# A nanobody against the helical face of a manganese transport regulator

A cysteine set among leucines, with charged residues nearby, marks the largely helical site examined here on the manganese transport regulator from Bacillota. All structures and binding outcomes are predictions, with no affinity measurements behind them.

Target: MEKKKGFYTLKGYQKGEPESMTASMEDYLEMICRLLLSEEVVRVSQLALMLHVQPSSASKMVKNLKDDGYLLSERYGYIRLTDKGKHAGDYLLFRHDILNRFLCLINQSEDELEQVEKIEHFINKETVYNIEKFLEQHEK

Starting nanobody (VHH): DVQLVESGGGLVQPGGSLRLSCAASESISSFHFMAWYRQGPGEQRELVAVISSSGRTNYADSVKGRFTISRDNAKNMVYLLMSNLRPEDTAVYYCNRLFWGPWGQGTQVTVSS

Here is the predicted structure of the unmutated complex.
């Protein structure tokens, strides 16, 4: 079926998309994974600090991630990843890395992390893997 | 679940080198990150090195410039080349996907004169 003529705003395109993890949920899960690189356990208070949000906001988002099957709660407010959470987190860290490398290549810069944070939630998985393939051909 | 078997450890003098190997039971090409960890006597397990599926690497400060992680996706192998070894590098070394357990038996590296 041919693509409909015309152009939509972001909201128009989102109307037809299946339900997915929100940008905020992705930021939280990504931060949990980054903290787990250096910490044995992650606490909600630590997450709130690192994301610059109120503890109540962090608690609410952690609950949402648990309800969606990404996290488990343990004693003393500790957070752990489920298998679903590990798979999602692994991808989110990869996406962030790929997009930073891509923007650095085309802009001839050493750091594009701020721009990556602004756009990464809207780049689909297929595009990220295609960018990876492009990078393999051009960075060497 | 993937099974990972570490090998290549041994006894080595300070300043020596070793190459650790990690053989995976299935394809690792889709694993975005592979890592080496180590656990010294009475210590917690710590991350030593990470390598992405594209070959980008990151190292703990204590090993930077001395250790090199690499992966061969075609052979389902991950490697850790350790040079200029020090007594504080003595540990059991483990290979895994980043964030995953369970852990294998690991491979013992002992650095002593």

Residues are numbered sequentially along each chain, not by an antibody scheme. Each variant is built on and compared with the template, the best design up to that point.

## CDR1 and its neighboring loops

The double substitution F33K and W100E is predicted to impair binding severely. In the template, binder Phe33 rests against target Leu93 and Phe94, while binder Trp100 lies across target Lys86, His87 and Asp90. The variant yields no reliable pose. Placing lysine on a hydrophobic patch or glutamate near Asp90 could each be costly, and their effects cannot be separated.

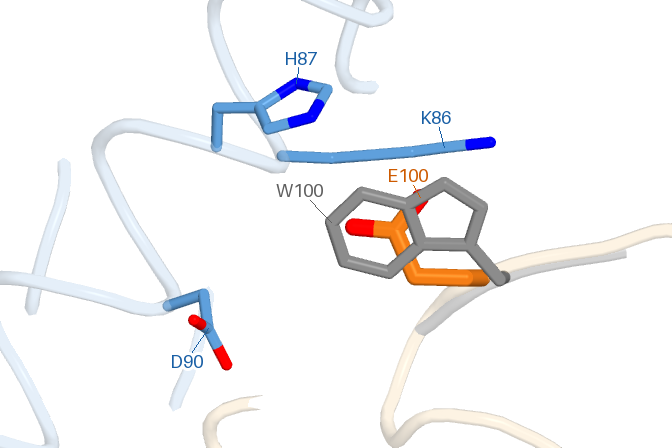
W100E laid onto the template's pose near target Lys86, His87 and Asp90, with the old side chain gray, the new one orange and target residues blue. The close-ups each come from a single predicted structure, whose polar contacts are dashed; the description keeps to bonds found in a majority of the models.

F33Y with S54R is also expected to hurt greatly. Tyrosine adds a hydroxyl to the ring that meets target Leu93 and Phe94, and arginine replaces a serine that hydrogen bonds to target Arg101. Burial of a polar group and charge repulsion are both plausible, but the model cannot place this variant with confidence.

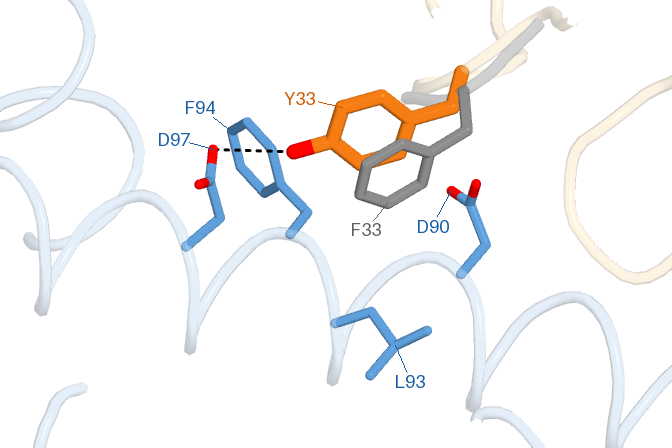
F33Y beside target Asp90, Leu93, Phe94 and Asp97.

When F33Y is paired with S54G, computed binding goes down, though less steeply. The pose is again uncertain. Glycine brings no charge toward target Arg101, which may explain the milder loss, but it lacks the serine hydroxyl. The tyrosine therefore cannot be blamed alone.

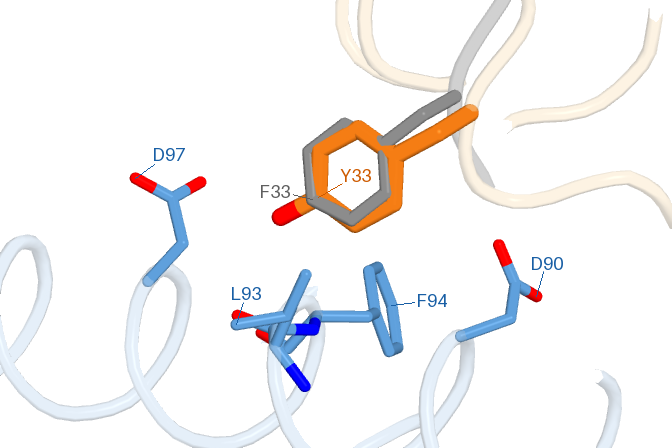
F33Y, from the variant containing S54G, near target Leu93 and Phe94.

H32G with F99W is predicted to be strongly deleterious. Binder His32 normally contacts target Asp90, Phe94 and Tyr129 and hydrogen bonds to that tyrosine, which glycine has no side chain to do. Tryptophan meanwhile enlarges binder Phe99, which sits among target Cys33, Leu36, Leu37 and Leu93. No dependable pose emerges to show which change matters.

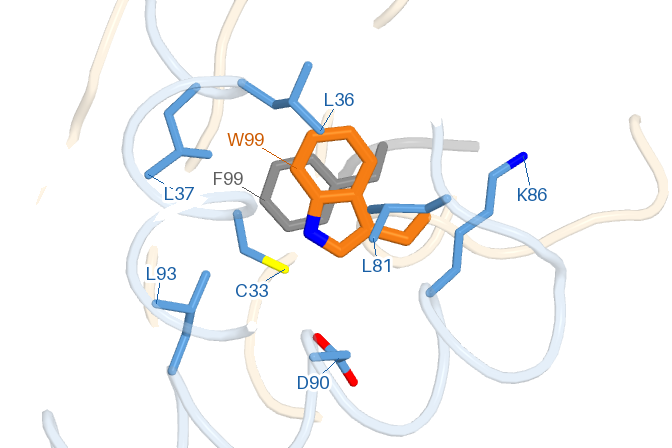
F99W among target Cys33, Leu36, Leu37, Leu81 and Leu93.

## CDR2 beside target Arg101

S54R alone is predicted to impair binding. The variant has no well-defined pose, but it replaces a small hydrogen-bond partner of target Arg101 with a bulky residue of like charge. Repulsion is a reasonable inference, especially with binder Arg56 already close by. The loss is smaller than with F33Y included, suggesting that the tyrosine carries its own cost.

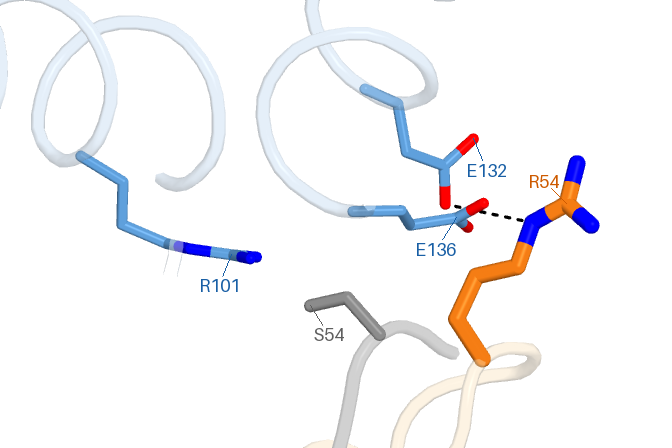
S54R near target Arg101, Glu132 and Glu136.

## CDR3 along target Asp83, Lys86 and Asp90

W100G is predicted to improve binding. The indole's contacts with target Lys86, His87 and Asp90 give way to a hydrogen bond from the glycine backbone to Lys86. Elsewhere, the backbones of binder His32 and Phe33 gain hydrogen bonds to target Asp90, and binder Arg97 forms a salt bridge with target Asp83. The large ring may have kept the loops from settling against this polar stretch. This variant becomes the template.

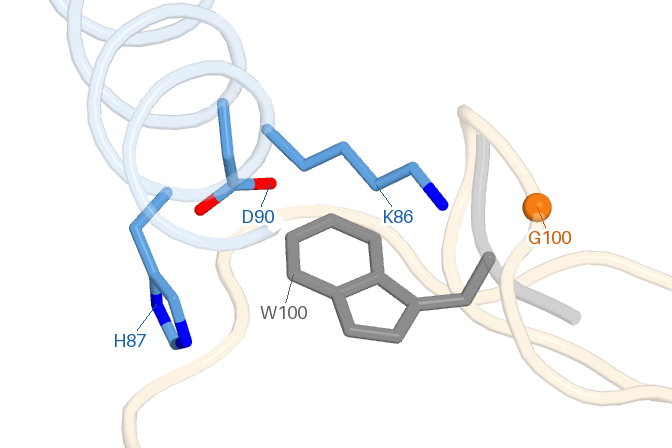
W100G next to target Lys86, His87 and Asp90.

With G101E, computed binding drops sharply. Binder Gly101 only grazes target Lys86, whereas the glutamate forms a salt bridge with target Arg80. That apparent gain does not explain the outcome, and it shows that a new ion pair need not mean a better design.

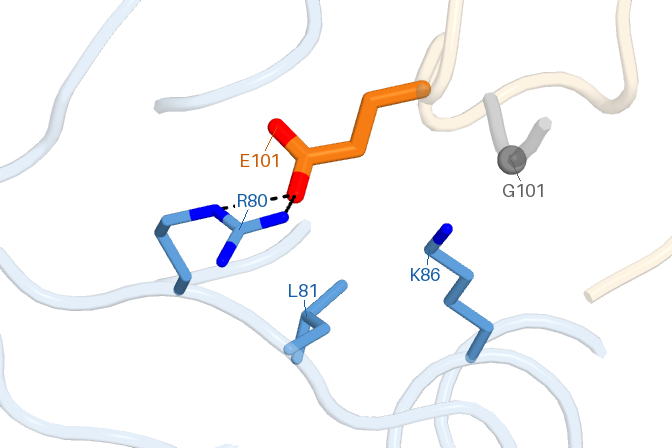
G101E near target Arg80, Leu81 and Lys86.

R97D is expected to hurt substantially. Binder Arg97 pairs with target Asp83, lies against Lys86 and hydrogen bonds to His87. The variant cannot be positioned reliably, but reversing the charge probably turns attraction to Asp83 into repulsion.

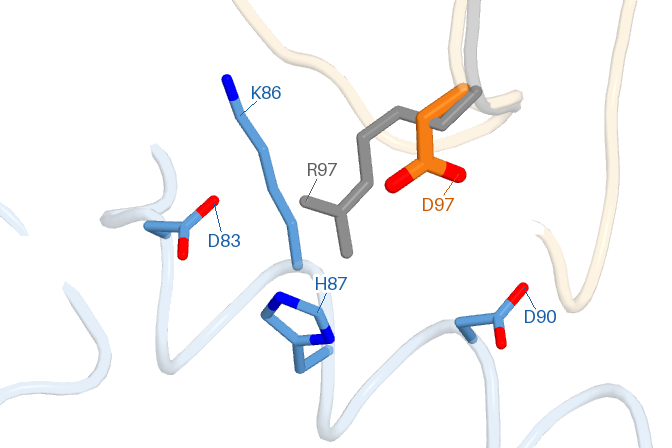
R97D laid onto the template's pose near target Asp83, Lys86, His87 and Asp90.

G101I is predicted to be harmful. Like the glycine, the isoleucine makes only glancing contact with target Lys86, and the salt bridge between binder Arg97 and target Asp83 disappears. The branched side chain may disturb the loop while gaining little in return.

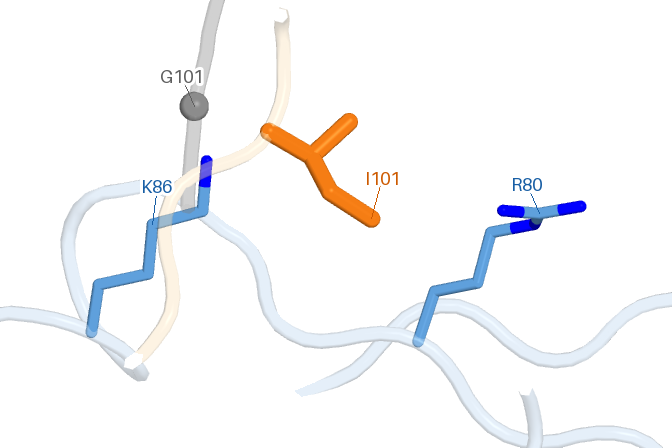
G101I beside target Arg80 and Lys86.

## The leucine-rich patch and its margins

F99W alone is predicted to be beneficial. In the current template, binder Phe99 touches target Cys33, Leu37, Leu81, Gly89 and Leu93. Tryptophan keeps these contacts, extends to Leu36, Lys86 and Asp90, and hydrogen bonds to the Cys33 backbone, while its own backbone bonds to Lys86. The indole appears to fill the patch more fully and offers a donor that phenylalanine lacks. Its earlier failure may thus reflect the accompanying H32G or the presence of binder Trp100. F99W is carried forward.

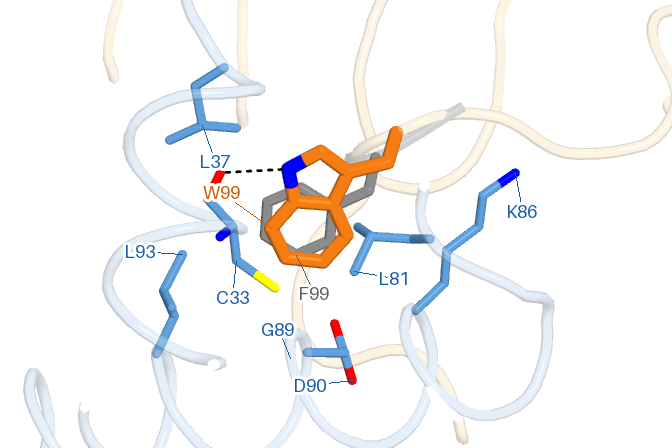
F99W among target Cys33, Leu37, Leu81, Lys86, Gly89, Asp90 and Leu93.

S30A is predicted to be neutral. Serine and alanine both just brush target Asp90, so the hydroxyl seems to contribute little in this pose. The template keeps Ser30.

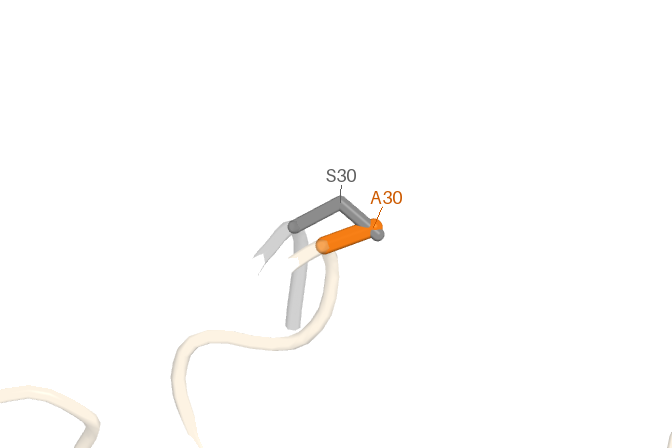
S30A, with no target residue close enough to be drawn.

L98N sends computed binding far down. The asparagine still meets target Leu37, but a polar amide is probably a poor replacement for leucine against that hydrocarbon. Binder Arg97 also loses its contact with target Lys86, and binder Gly100 loses its backbone hydrogen bond to the same lysine. A new salt bridge from binder Arg56 to target Glu139 evidently does not compensate.

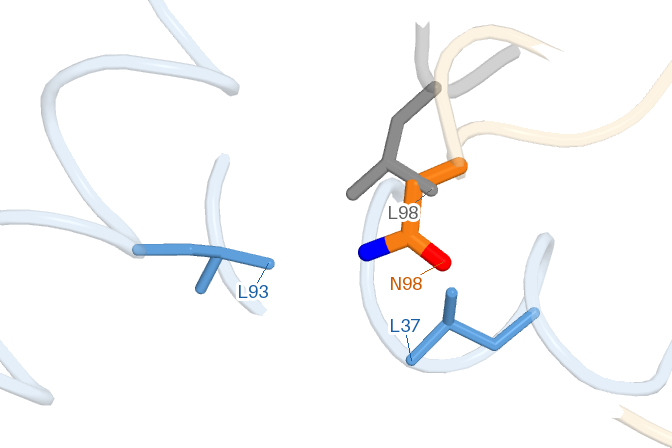
L98N against target Leu37 and Leu93.

## CDR3 and the strands around target Glu74

R97G with G101R is expected to help. The pose shifts, and the new binder Arg101 forms a salt bridge with target Glu74. Binder Gly97 makes no lasting contact, giving up the arginine's bonds to target Asp83 and His87 but also removing a positive charge from beside Lys86. Binder Asp1 now pairs with that lysine, and binder Phe31 settles against Lys86 and Asp90.

The gain comes even though binder Trp99 loses its hydrogen bond to target Cys33 and its packing with Cys33 and Leu36. A better overall arrangement of charges may be responsible, but neither substitution is tested alone. Both enter the template.

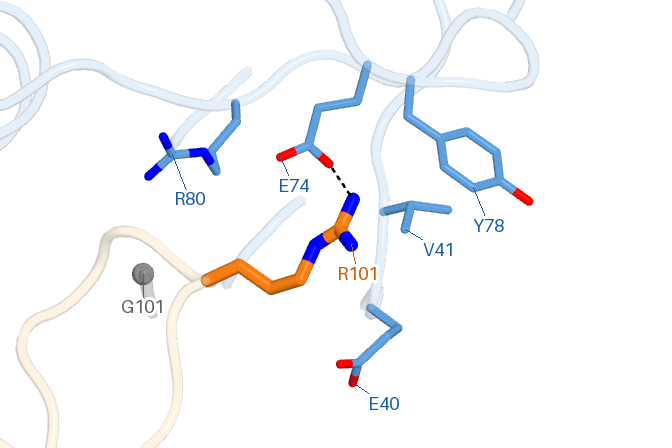
G101R near target Glu40, Val41, Glu74, Tyr78 and Arg80, with the previous binder laid onto the new pose.

G100P with R101G is predicted to be very harmful. Proline packs against target Leu36 and Leu81, where glycine had only a marginal contact with Leu36. However, binder Gly101 merely skims target Arg80 and Lys86, and the salt bridge to Glu74 is gone. The pose shifts, and binder Arg45 loses its pairing with target Glu40. The lost ion pairs, the rigid proline or both could account for the decline.

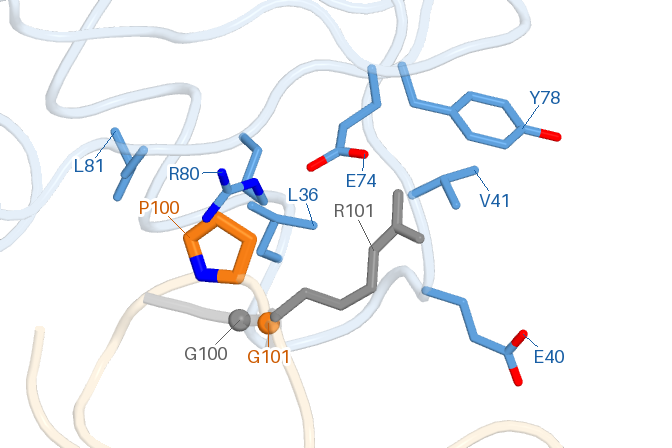
G100P and R101G near target Leu36, Glu40, Glu74, Arg80 and Leu81.

W99D is predicted to impair binding greatly. Binder Trp99 now lies against target Lys86, whereas the aspartate ends up in a different pose, scarcely reaching target Leu37 and Ser38. Although aspartate could in principle pair with lysine, this position appears to need a large, mostly nonpolar side chain.

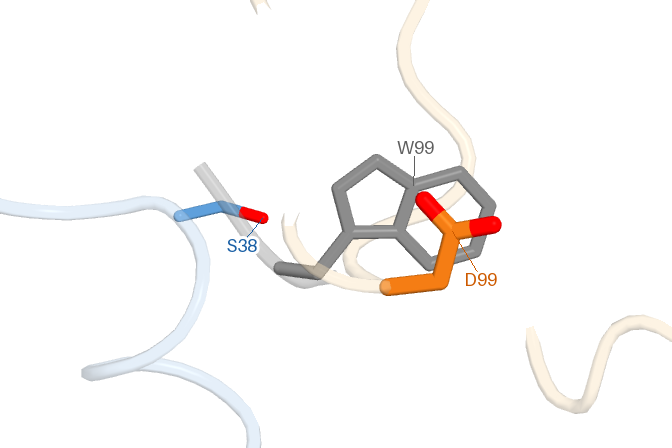
W99D near target Ser38, with the previous binder laid onto the new pose.

## The interface as a whole

The best design carries R97G, F99W, W100G and G101R. It has a confidently modelled interface and is predicted to bind far better than the starting nanobody.

Final nanobody: DVQLVESGGGLVQPGGSLRLSCAASESISSFHFMAWYRQGPGEQRELVAVISSSGRTNYADSVKGRFTISRDNAKNMVYLLMSNLRPEDTAVYYCNGLWGRPWGQGTQVTVSS

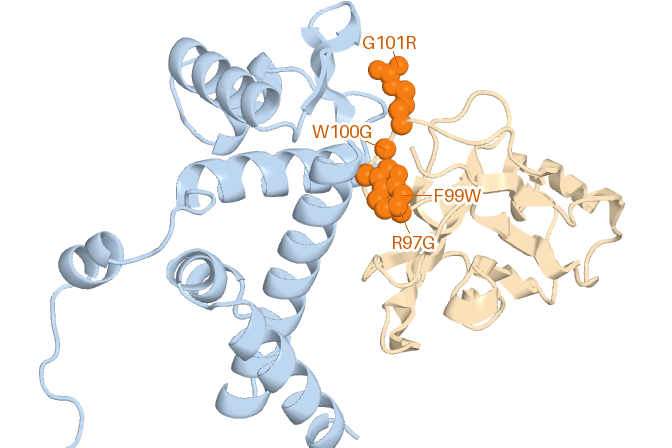
The final complex, with the target pale blue, the binder pale orange and side chains that differ from the start shown as orange spheres.

The predictions favor a hydrophobic center built from binder Phe33 against target Leu93 and Phe94, Leu98 against Leu37 and Leu93, and an aromatic residue at position 99, preferably tryptophan. Alongside it, binder Phe31 covers target Lys86, His87 and Asp90, while binder His32 hydrogen bonds to Asp90 and Tyr129. The evidence for positions 31 to 33 rests on contacts and combined substitutions, since none is changed alone.

Glycine is favored at binder position 100, probably because it leaves room for the CDR1 backbone to reach target Asp90. Around the edge, the favored arrangement pairs binder Arg101 with target Glu74, in combination with Gly97. It also pairs binder Asp1 with target Arg80 and Lys86, Arg45 with Glu40, and Arg56 with Glu139. Binder position 54 fares best with its original serine, while position 30 tolerates alanine.

The predictions disfavor asparagine at binder position 98, acidic residues at 97, 99 or 101, isoleucine at 101 and arginine at 54. Lysine or tyrosine at 33, glycine at 32, and glutamate or proline at 100 are also suspect, although each appears only alongside another substitution.